Designing a minibinder against a Sulfurospirillum protein

The target is the dinitrogenase iron-molybdenum cofactor biosynthesis domain-containing protein from Sulfurospirillum.

Target sequence, possibly one domain of the protein: MIAVPVKTEKGDVIAPLFGKANYFSLIDAQGHIATRECSVQGGMNVVPWLQNLGVKTVLLNHVGEKPFHALLGAGIDIYYVGKERIMLKEALDQLHKGTLEKVTVMNYMKLLGDDGDHHDSGGCGCGH

Starting binder sequence: SPLRLTPEQRAELLNFVLTIRWWELARREGEVSDDTYRQQIAFLKRRRREVIREFREAAEAAQ

Modelled complex:
């Protein structure tokens, strides 16, 4: 099963932040799509929620460091859909064509690392 | 014989250690329930054992 964070119950636009999404579209092996309201708060809680739904793959725009590691630890594959606003249909087409980049511990910082924001010396927090 | 790991395999095993530490922090800060924490730790420890077994089997098959 594939899960994709989406902005609305219609499941048409991918939500920018995994841990803040109010809805997930779920795509089964037959290509049937059902959009569910996320019943938990915080990216660390979203991961077990997706596990209980039988999710094995996530397409996303951005995910914080904590839930990123938790997704990989759960055996859930992560595909990056780019920084730009994108529709669910387009992201699924790109996954089918094999044009999405798979996110691993080796490329997480290149693809999803913080870009150009100033931090105090306390480092970057993760929560999304 | 010691199990030789690729950089990718080492990173995968390291991810289990990091993820367990992230779950511990999340529990301490009240972000997740104790039940969720315990279930995730148990799952991650089991999954890590399975992945180590898979790496051994792959190494033996390559001999």
């Amino acid at each position: 099963m594939i899960a994709v964070p989406v902005k609305t119950e219609k499941g048409d636009v991918i939500a920018p932040l995994f841990g803040k999404a109010n809805y997930f579209s779920l795509i089964d092996a037959q290509g049937h799509i059902a959009t569910r309201e996320c019943s938990v708060q915080g990216g660390m809680n979203v991961v077990p929620w997706l596990q209980n739904l039988g999710v094995k793959t996530v397409l996303l725009n951005h995910v914080g460091e904590k839930p990123f590691h938790a997704l990989l630890g759960a055996g859930i594959d992560i595909y990056y859909v780019g920084k730009e606003r994108i529709m669910l249909k387009e992201a699924l087409d790109q996954l089918h064509k094999g044009t999405l980049e798979k996110v691993t511990v080796m490329n997480y910082m290149k693809l999803l690392g913080d870009d150009g924001d100033h931090h105090d010396s306390g480092g970057c927090g993760c929560g999304h | 014989s010691p199990l030789r790991l690729t950089p990718e395999q080492r990173a995968e095993l390291l991810n289990f250690v990091l993820t367990i530490r992230w779950w511990e922090l999340a529990r301490r800060e009240g972000e997740v329930s104790d039940d969720t924490y315990r279930q995730q730790i148990a799952f991650l420890k089991r999954r890590r054992r399975e992945v180590i077994r898979e790496f051994r089997e792959a190494a033996e098959a390559a001999q």

All structures and outcomes described here are computed predictions, not experimental measurements.

1. The first variant makes the replacements L14A, R47N and A58E in the binder. R47, on helix 2, grazes target G73, while L14 and A58 have no stable target contact. The combination is predicted to impair binding severely, so the starting design remains the incumbent, the best so far. N47 hydrogen-bonds to the backbone of target G73, but binder N15, F16 and T19 each lose some packing. Those losses along helix 1 may outweigh the gains elsewhere, though no single replacement can be blamed.

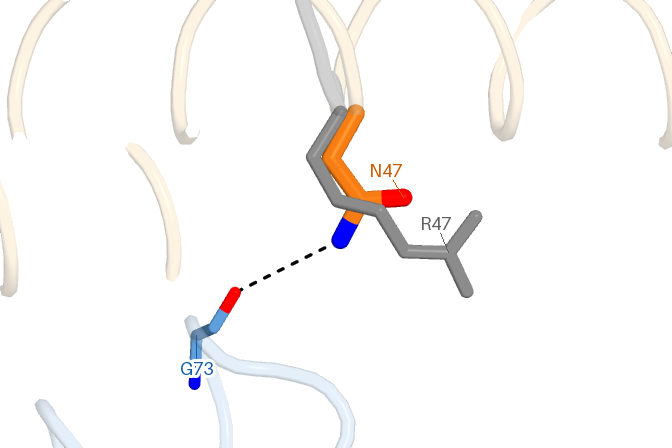
R47N beside target G73, with the old side chain in gray, the new one in orange and the target in blue. In every panel, a dashed line is a polar contact in that particular model; the text counts only contacts that most of the models share.

2. Next come P7E and W22L on helix 1 and F43L on helix 2. P7 makes no lasting contact, W22 lies against target E65, K66 and H69, and F43 rests on target A74. Computed binding goes up, and this variant becomes the incumbent. Binder E7 and E8 now reach target M106, L22 keeps target K66 and H69, and L43 makes only glancing contacts. Smaller side chains may let helix 1 settle along more of the surface, but the three effects cannot be separated.

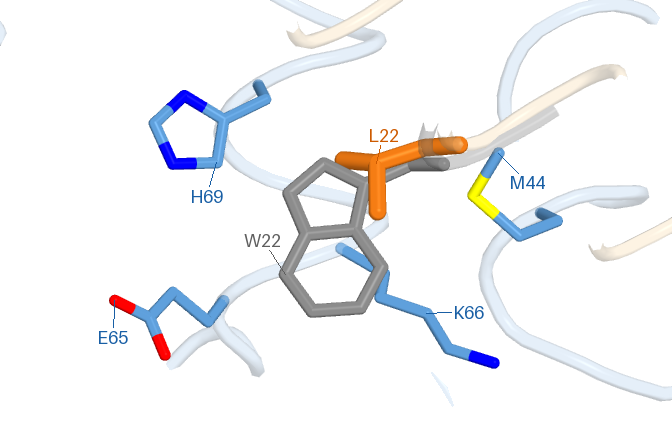
W22L with target M44, E65, K66 and H69.

3. This variant carries L18I, D35E and L43Q. L18 leans on target H69, D35 has no steady partner, and L43 skims target Q51, G73 and A74. The set is predicted to be neutral, and the incumbent stays. I18 preserves the histidine contact and Q43 hydrogen-bonds to target Q51, while binder E31 loses its packing against target M44. A new hydrogen bond may bring little when both partners must give up water to form it.

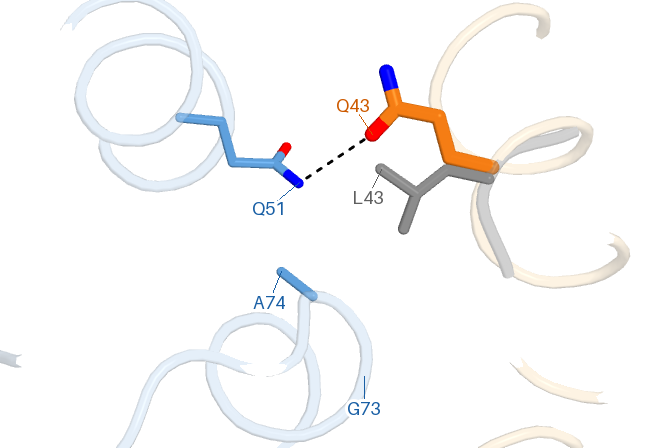
L43Q near target Q51, G73 and A74.

4. E7D, N15M and L22P all alter helix 1. E7 touches target M106, and L22 meets target K66 and H69. N15 hydrogen-bonds to the backbone and side chain of target H69 and contacts target V105. Computed binding goes down sharply. D7 loses its contact, and M15 keeps the valine but forfeits the hydrogen bonds. P22 retains its neighbors, although proline lacks the backbone NH that a helix needs. Lost polar pairing and helix strain are both plausible causes.

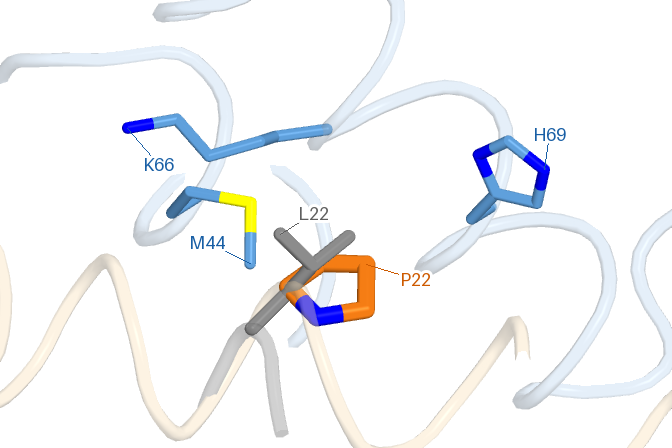
L22P facing target M44, K66 and H69.

5. N15Q, Q40R and L43V change the asparagine bonded to target H69, the helix 2 glutamine bonded to target Q51, and a lightly engaged leucine nearby. Together they are expected to hurt binding badly. The binder can no longer be placed reliably on the target, so there are no new contacts to interpret. Lengthening two hydrogen-bonding side chains at once may spoil the geometry on both helices.

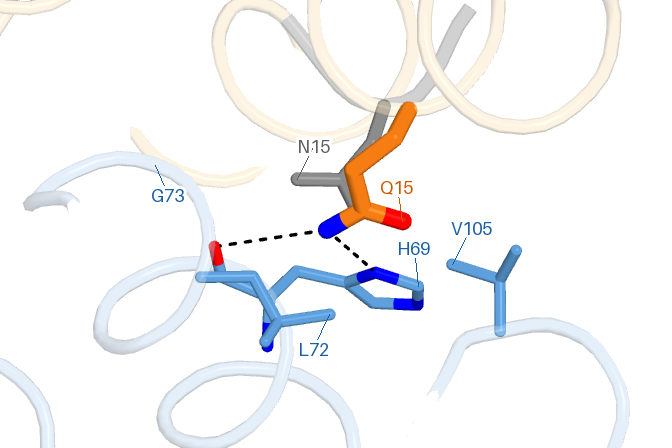
N15Q with target H69, L72, G73 and V105.

6. Helix 1 receives F16L, W23Y and R28A. F16 covers target G73, W23 sits against target M44, P48 and A70, and R28 has no regular contact. Computed binding is essentially unchanged, and the replacements are not kept. L16 still covers the glycine, while Y23 trades the proline contact for a hydrogen bond to the backbone of target M44. Binder E8 and R47 lose contacts, which may offset that bond.

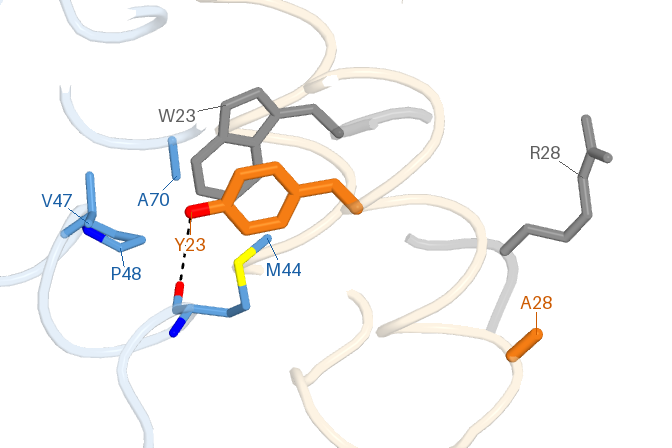
W23Y and R28A with target M44, V47, P48 and A70.

7. Here F16L is joined by L25K and R47N. In the incumbent, F16 lies over target G73, L25 has no steady partner, and R47 hydrogen-bonds to the backbone of target G73 and touches target A74. The variant is predicted to be strongly deleterious. L16 and N47 both maintain contact with the glycine, but K25 puts a positive charge close to target K66. Repulsion between the lysines is a likely contributor, alongside lost packing at target M44 and M106.

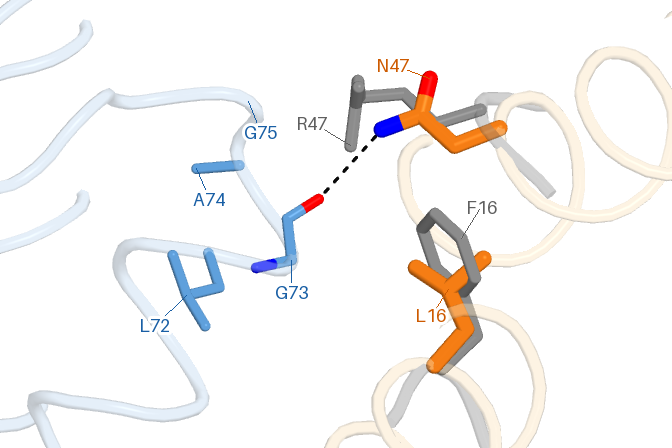
R47N and F16L around target L72, G73, A74 and G75.

8. E8D, N15K and L18Q replace helix 1 residues that contact target M106, target H69 and V105, and target H69, respectively. A large drop in computed binding follows. The shorter D8 no longer reaches the methionine, K15 keeps only the valine contact, and Q18 scarcely meets the histidine. Binder E7, A11 and F16 also lose packing. As in variant 4, removing the asparagine's hydrogen bonds may loosen this whole stretch of helix.

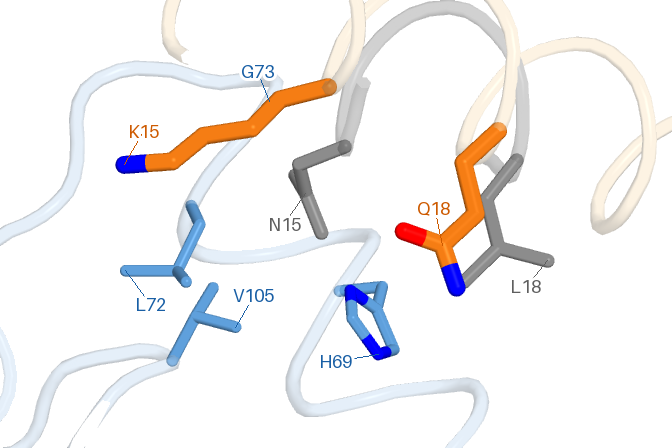
N15K and L18Q beside target H69, L72, G73 and V105.

9. The replacements are E7P, F16L and R47N, at positions touching target M106, target G73, and target G73 and A74, respectively. They are predicted to impair binding. L16 and N47 still engage the glycine, and binder E29 gains a salt bridge to target K66. However, neither P7 nor E8 holds target M106, and binder E31 slips off target M44. Giving up these methionine contacts may account for the decline.

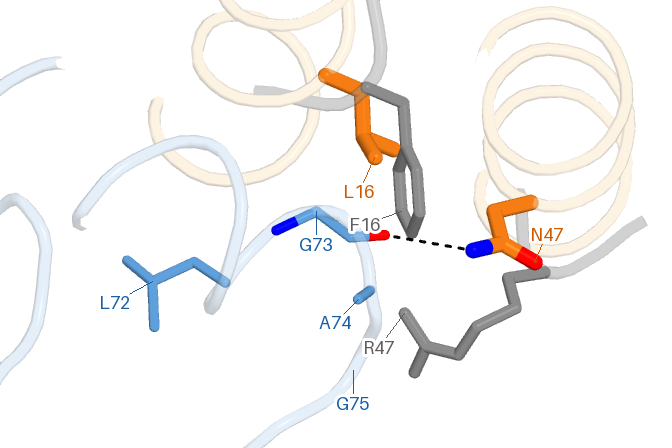
R47N and F16L with the target segment from L72 to G75.

10. E7K, E8L and E12I remove three negative charges from the start of helix 1. E7 and E8 lie against target M106, while E12 brushes target V105. The predicted effect is neutral, leaving the incumbent in place. Each new side chain reproduces its predecessor's contact. This suggests that the target methionine needs side-chain carbons within reach more than any particular charge.

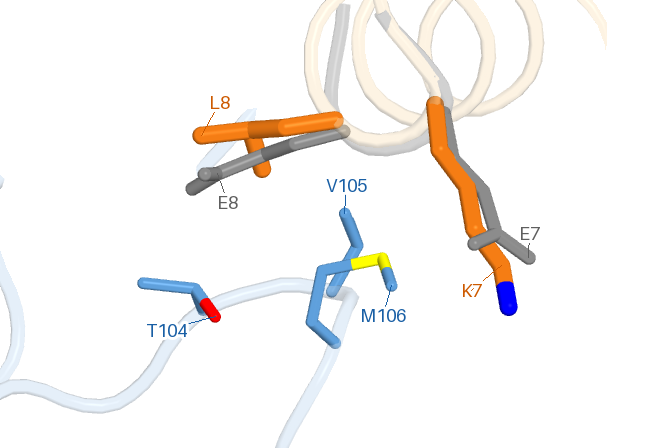
E8L and E7K near target T104, V105 and M106.

11. This variant combines T19A, W23Y and R47N. T19 hydrogen-bonds to the backbone of target H69 and touches target H69 and A70. W23 contacts target M44, P48 and A70, and R47 engages target G73 and A74. The combination is predicted to improve binding and becomes the incumbent. A19 loses the hydrogen bond but stays against the histidine, while Y23 and N47 bond to the backbones of target M44 and G73, respectively. Binder V32 gains packing on target M44, and binder Q40 on target P48. Since W23Y and R47N appear earlier without an overall gain, context seems to matter: a smaller residue at position 19 may let them fit better.

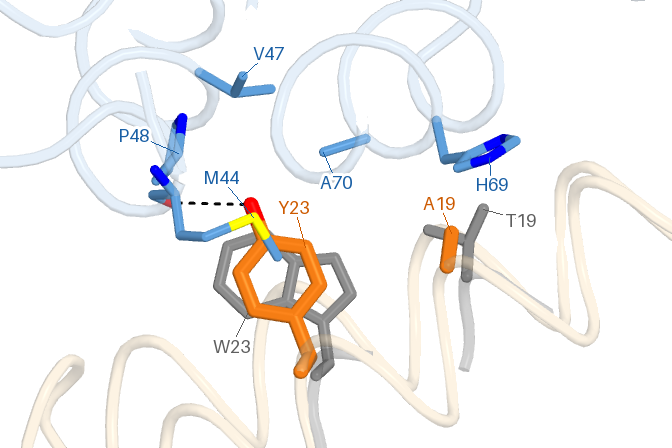
W23Y and T19A with target M44, V47, P48, H69 and A70.

12. E31R alters the binder's loop, and T36N and L44K alter helix 2. E31 forms a salt bridge with target K66, touches target M44 and hydrogen-bonds through its backbone to target N45. T36 grazes target N45 and P48, and L44 rests on target G73. Computed binding falls steeply, and no dependable bound arrangement emerges. R31 would presumably repel the target lysine, while K44 would put a charge where a nonpolar contact had been.

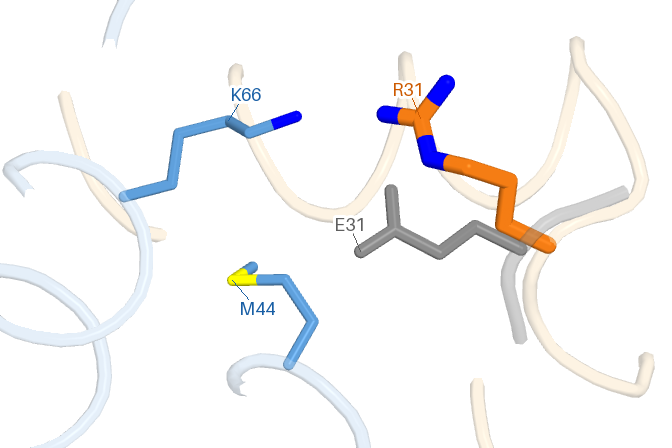
E31R near target M44 and K66, with the variant superimposed on the incumbent's pose.

13. F16L, Q39K and N47F come next. F16 packs against target G73, N47 bonds to that glycine's backbone, and Q39 lightly touches target N52. The set is expected to hurt binding greatly. L16 keeps its contact, K39 finds no stable partner, and F47 only skims target G73 and A74. Phenylalanine cannot supply the side-chain hydrogen bond, and its bulk may shift the binder, whose E8, A11 and A19 all lose packing.

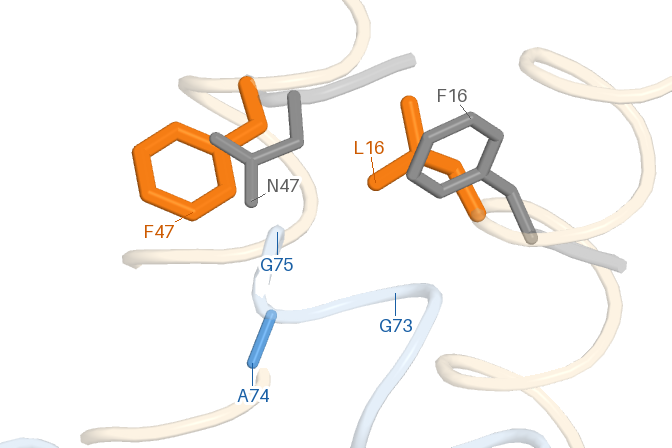
N47F and F16L beside target G73, A74 and G75.

14. A11I, F16M and A19H change helix 1 residues that sit against target V105, G73 and H69, respectively. The prediction is strongly deleterious. I11 and M16 lose steady contact, and H19 meets target G73 instead of the histidine. Binder N15 loses its bond to the backbone of target H69, and binder E7 and E8 leave target M106. Larger residues at the two alanine sites probably wedge the helix away from the surface.

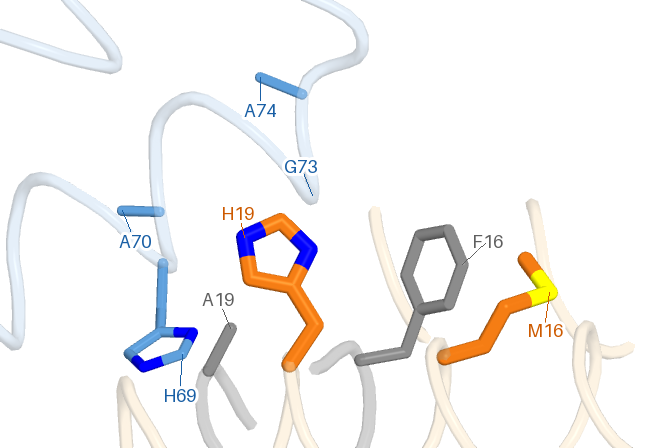
A19H and F16M with target H69, A70, G73 and A74.

15. E8A, F16V and L22V shorten side chains that contact target M106, target G73, and target K66 and H69, respectively. Computed binding goes down. V22 keeps its partners and adds target M44, but A8 loses contact and V16 hardly reaches the glycine. Binder N15 also loses its bond to the backbone of target H69. Reduced reach is a likely reason, perhaps compounded by valine's low preference for helices.

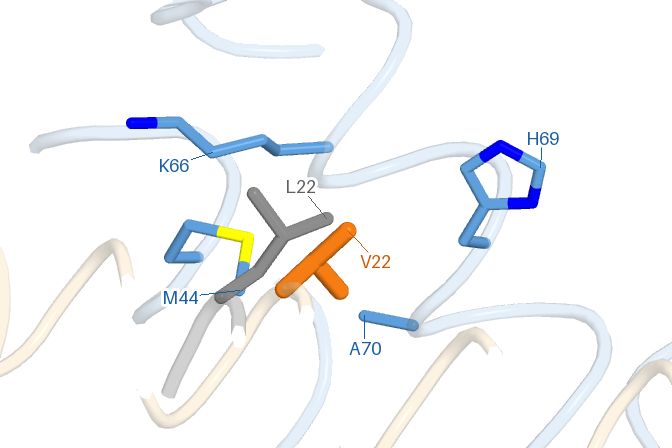
L22V near target M44, K66, H69 and A70.

16. N15M, Y23V and E31F replace the asparagine bonded to target H69, the tyrosine bonded to target M44, and the glutamate paired with target K66. This is predicted to impair binding severely, and the binder's placement becomes too uncertain to assign contacts. None of the new side chains can make those polar interactions, which suggests that added hydrophobic surface is a poor substitute for them.

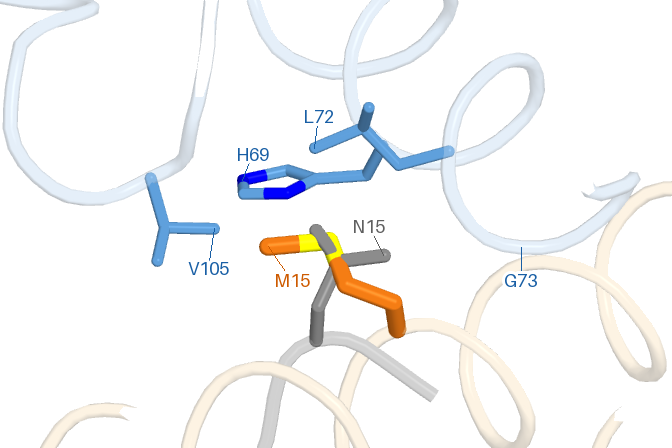
N15M with target H69, L72, G73 and V105.

17. E7F, E31Q and N47T span helix 1, the loop and helix 2. E7 touches target M106, E31 engages target M44, N45 and K66, and N47 bonds to target G73. The variant is predicted to be highly deleterious. F7 retains its contact, but Q31 keeps only its backbone bond to target N45, and T47 loses the bond to the glycine. Binder E29 picks up a salt bridge with target K66, apparently without making up for these losses.

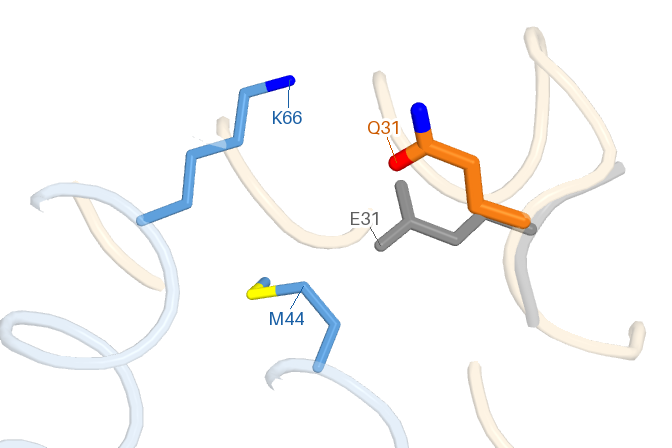
E31Q beside target M44 and K66.

The best design overall is variant 11, which carries P7E, W22L and F43L from variant 2 together with T19A, W23Y and R47N. It is predicted to bind far better than the starting design, and its interface is modelled with confidence.

Final binder sequence: SPLRLTEEQRAELLNFVLAIRLYELARREGEVSDDTYRQQIALLKRNRREVIREFREAAEAAQ

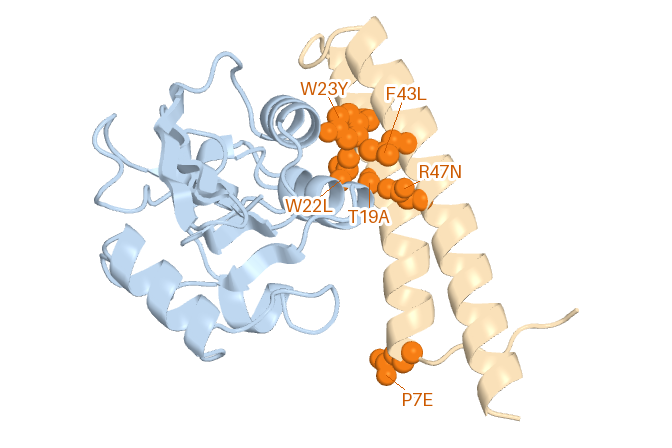
The final complex, with the target in pale blue, the binder in pale orange and the side chains that differ from the start as orange spheres.

Because replacements always come in groups, the preferences of individual positions remain inferences. The predictions favor a first helix lying close against target H69, with asparagine at binder position 15 to hydrogen-bond to it and small residues such as alanine at positions 11 and 19. Binder position 16 suits phenylalanine, or possibly leucine, over target G73, and position 22 suits leucine against target K66 and H69. Binder positions 7 and 8 appear to need enough length to reach target M106, with charge mattering less.

Around target M44, the predictions favor tyrosine at binder position 23 for packing and a bond to the backbone, valine at 32, and glutamate at 31, which also pairs with target K66. On helix 2, they favor glutamine at 40 for target P48 and Q51, and leucines at 43 and 44 for target A74 and G73. Binder position 47 calls for a hydrogen-bond donor that reaches the backbone of target G73, although asparagine there accompanies a predicted gain only alongside A19 and Y23.

The predictions argue against positive charge near target K66, bulk at the close-fitting alanines, proline in the middle of helix 1, and replacements that give up the polar interactions of binder N15, E31 or N47.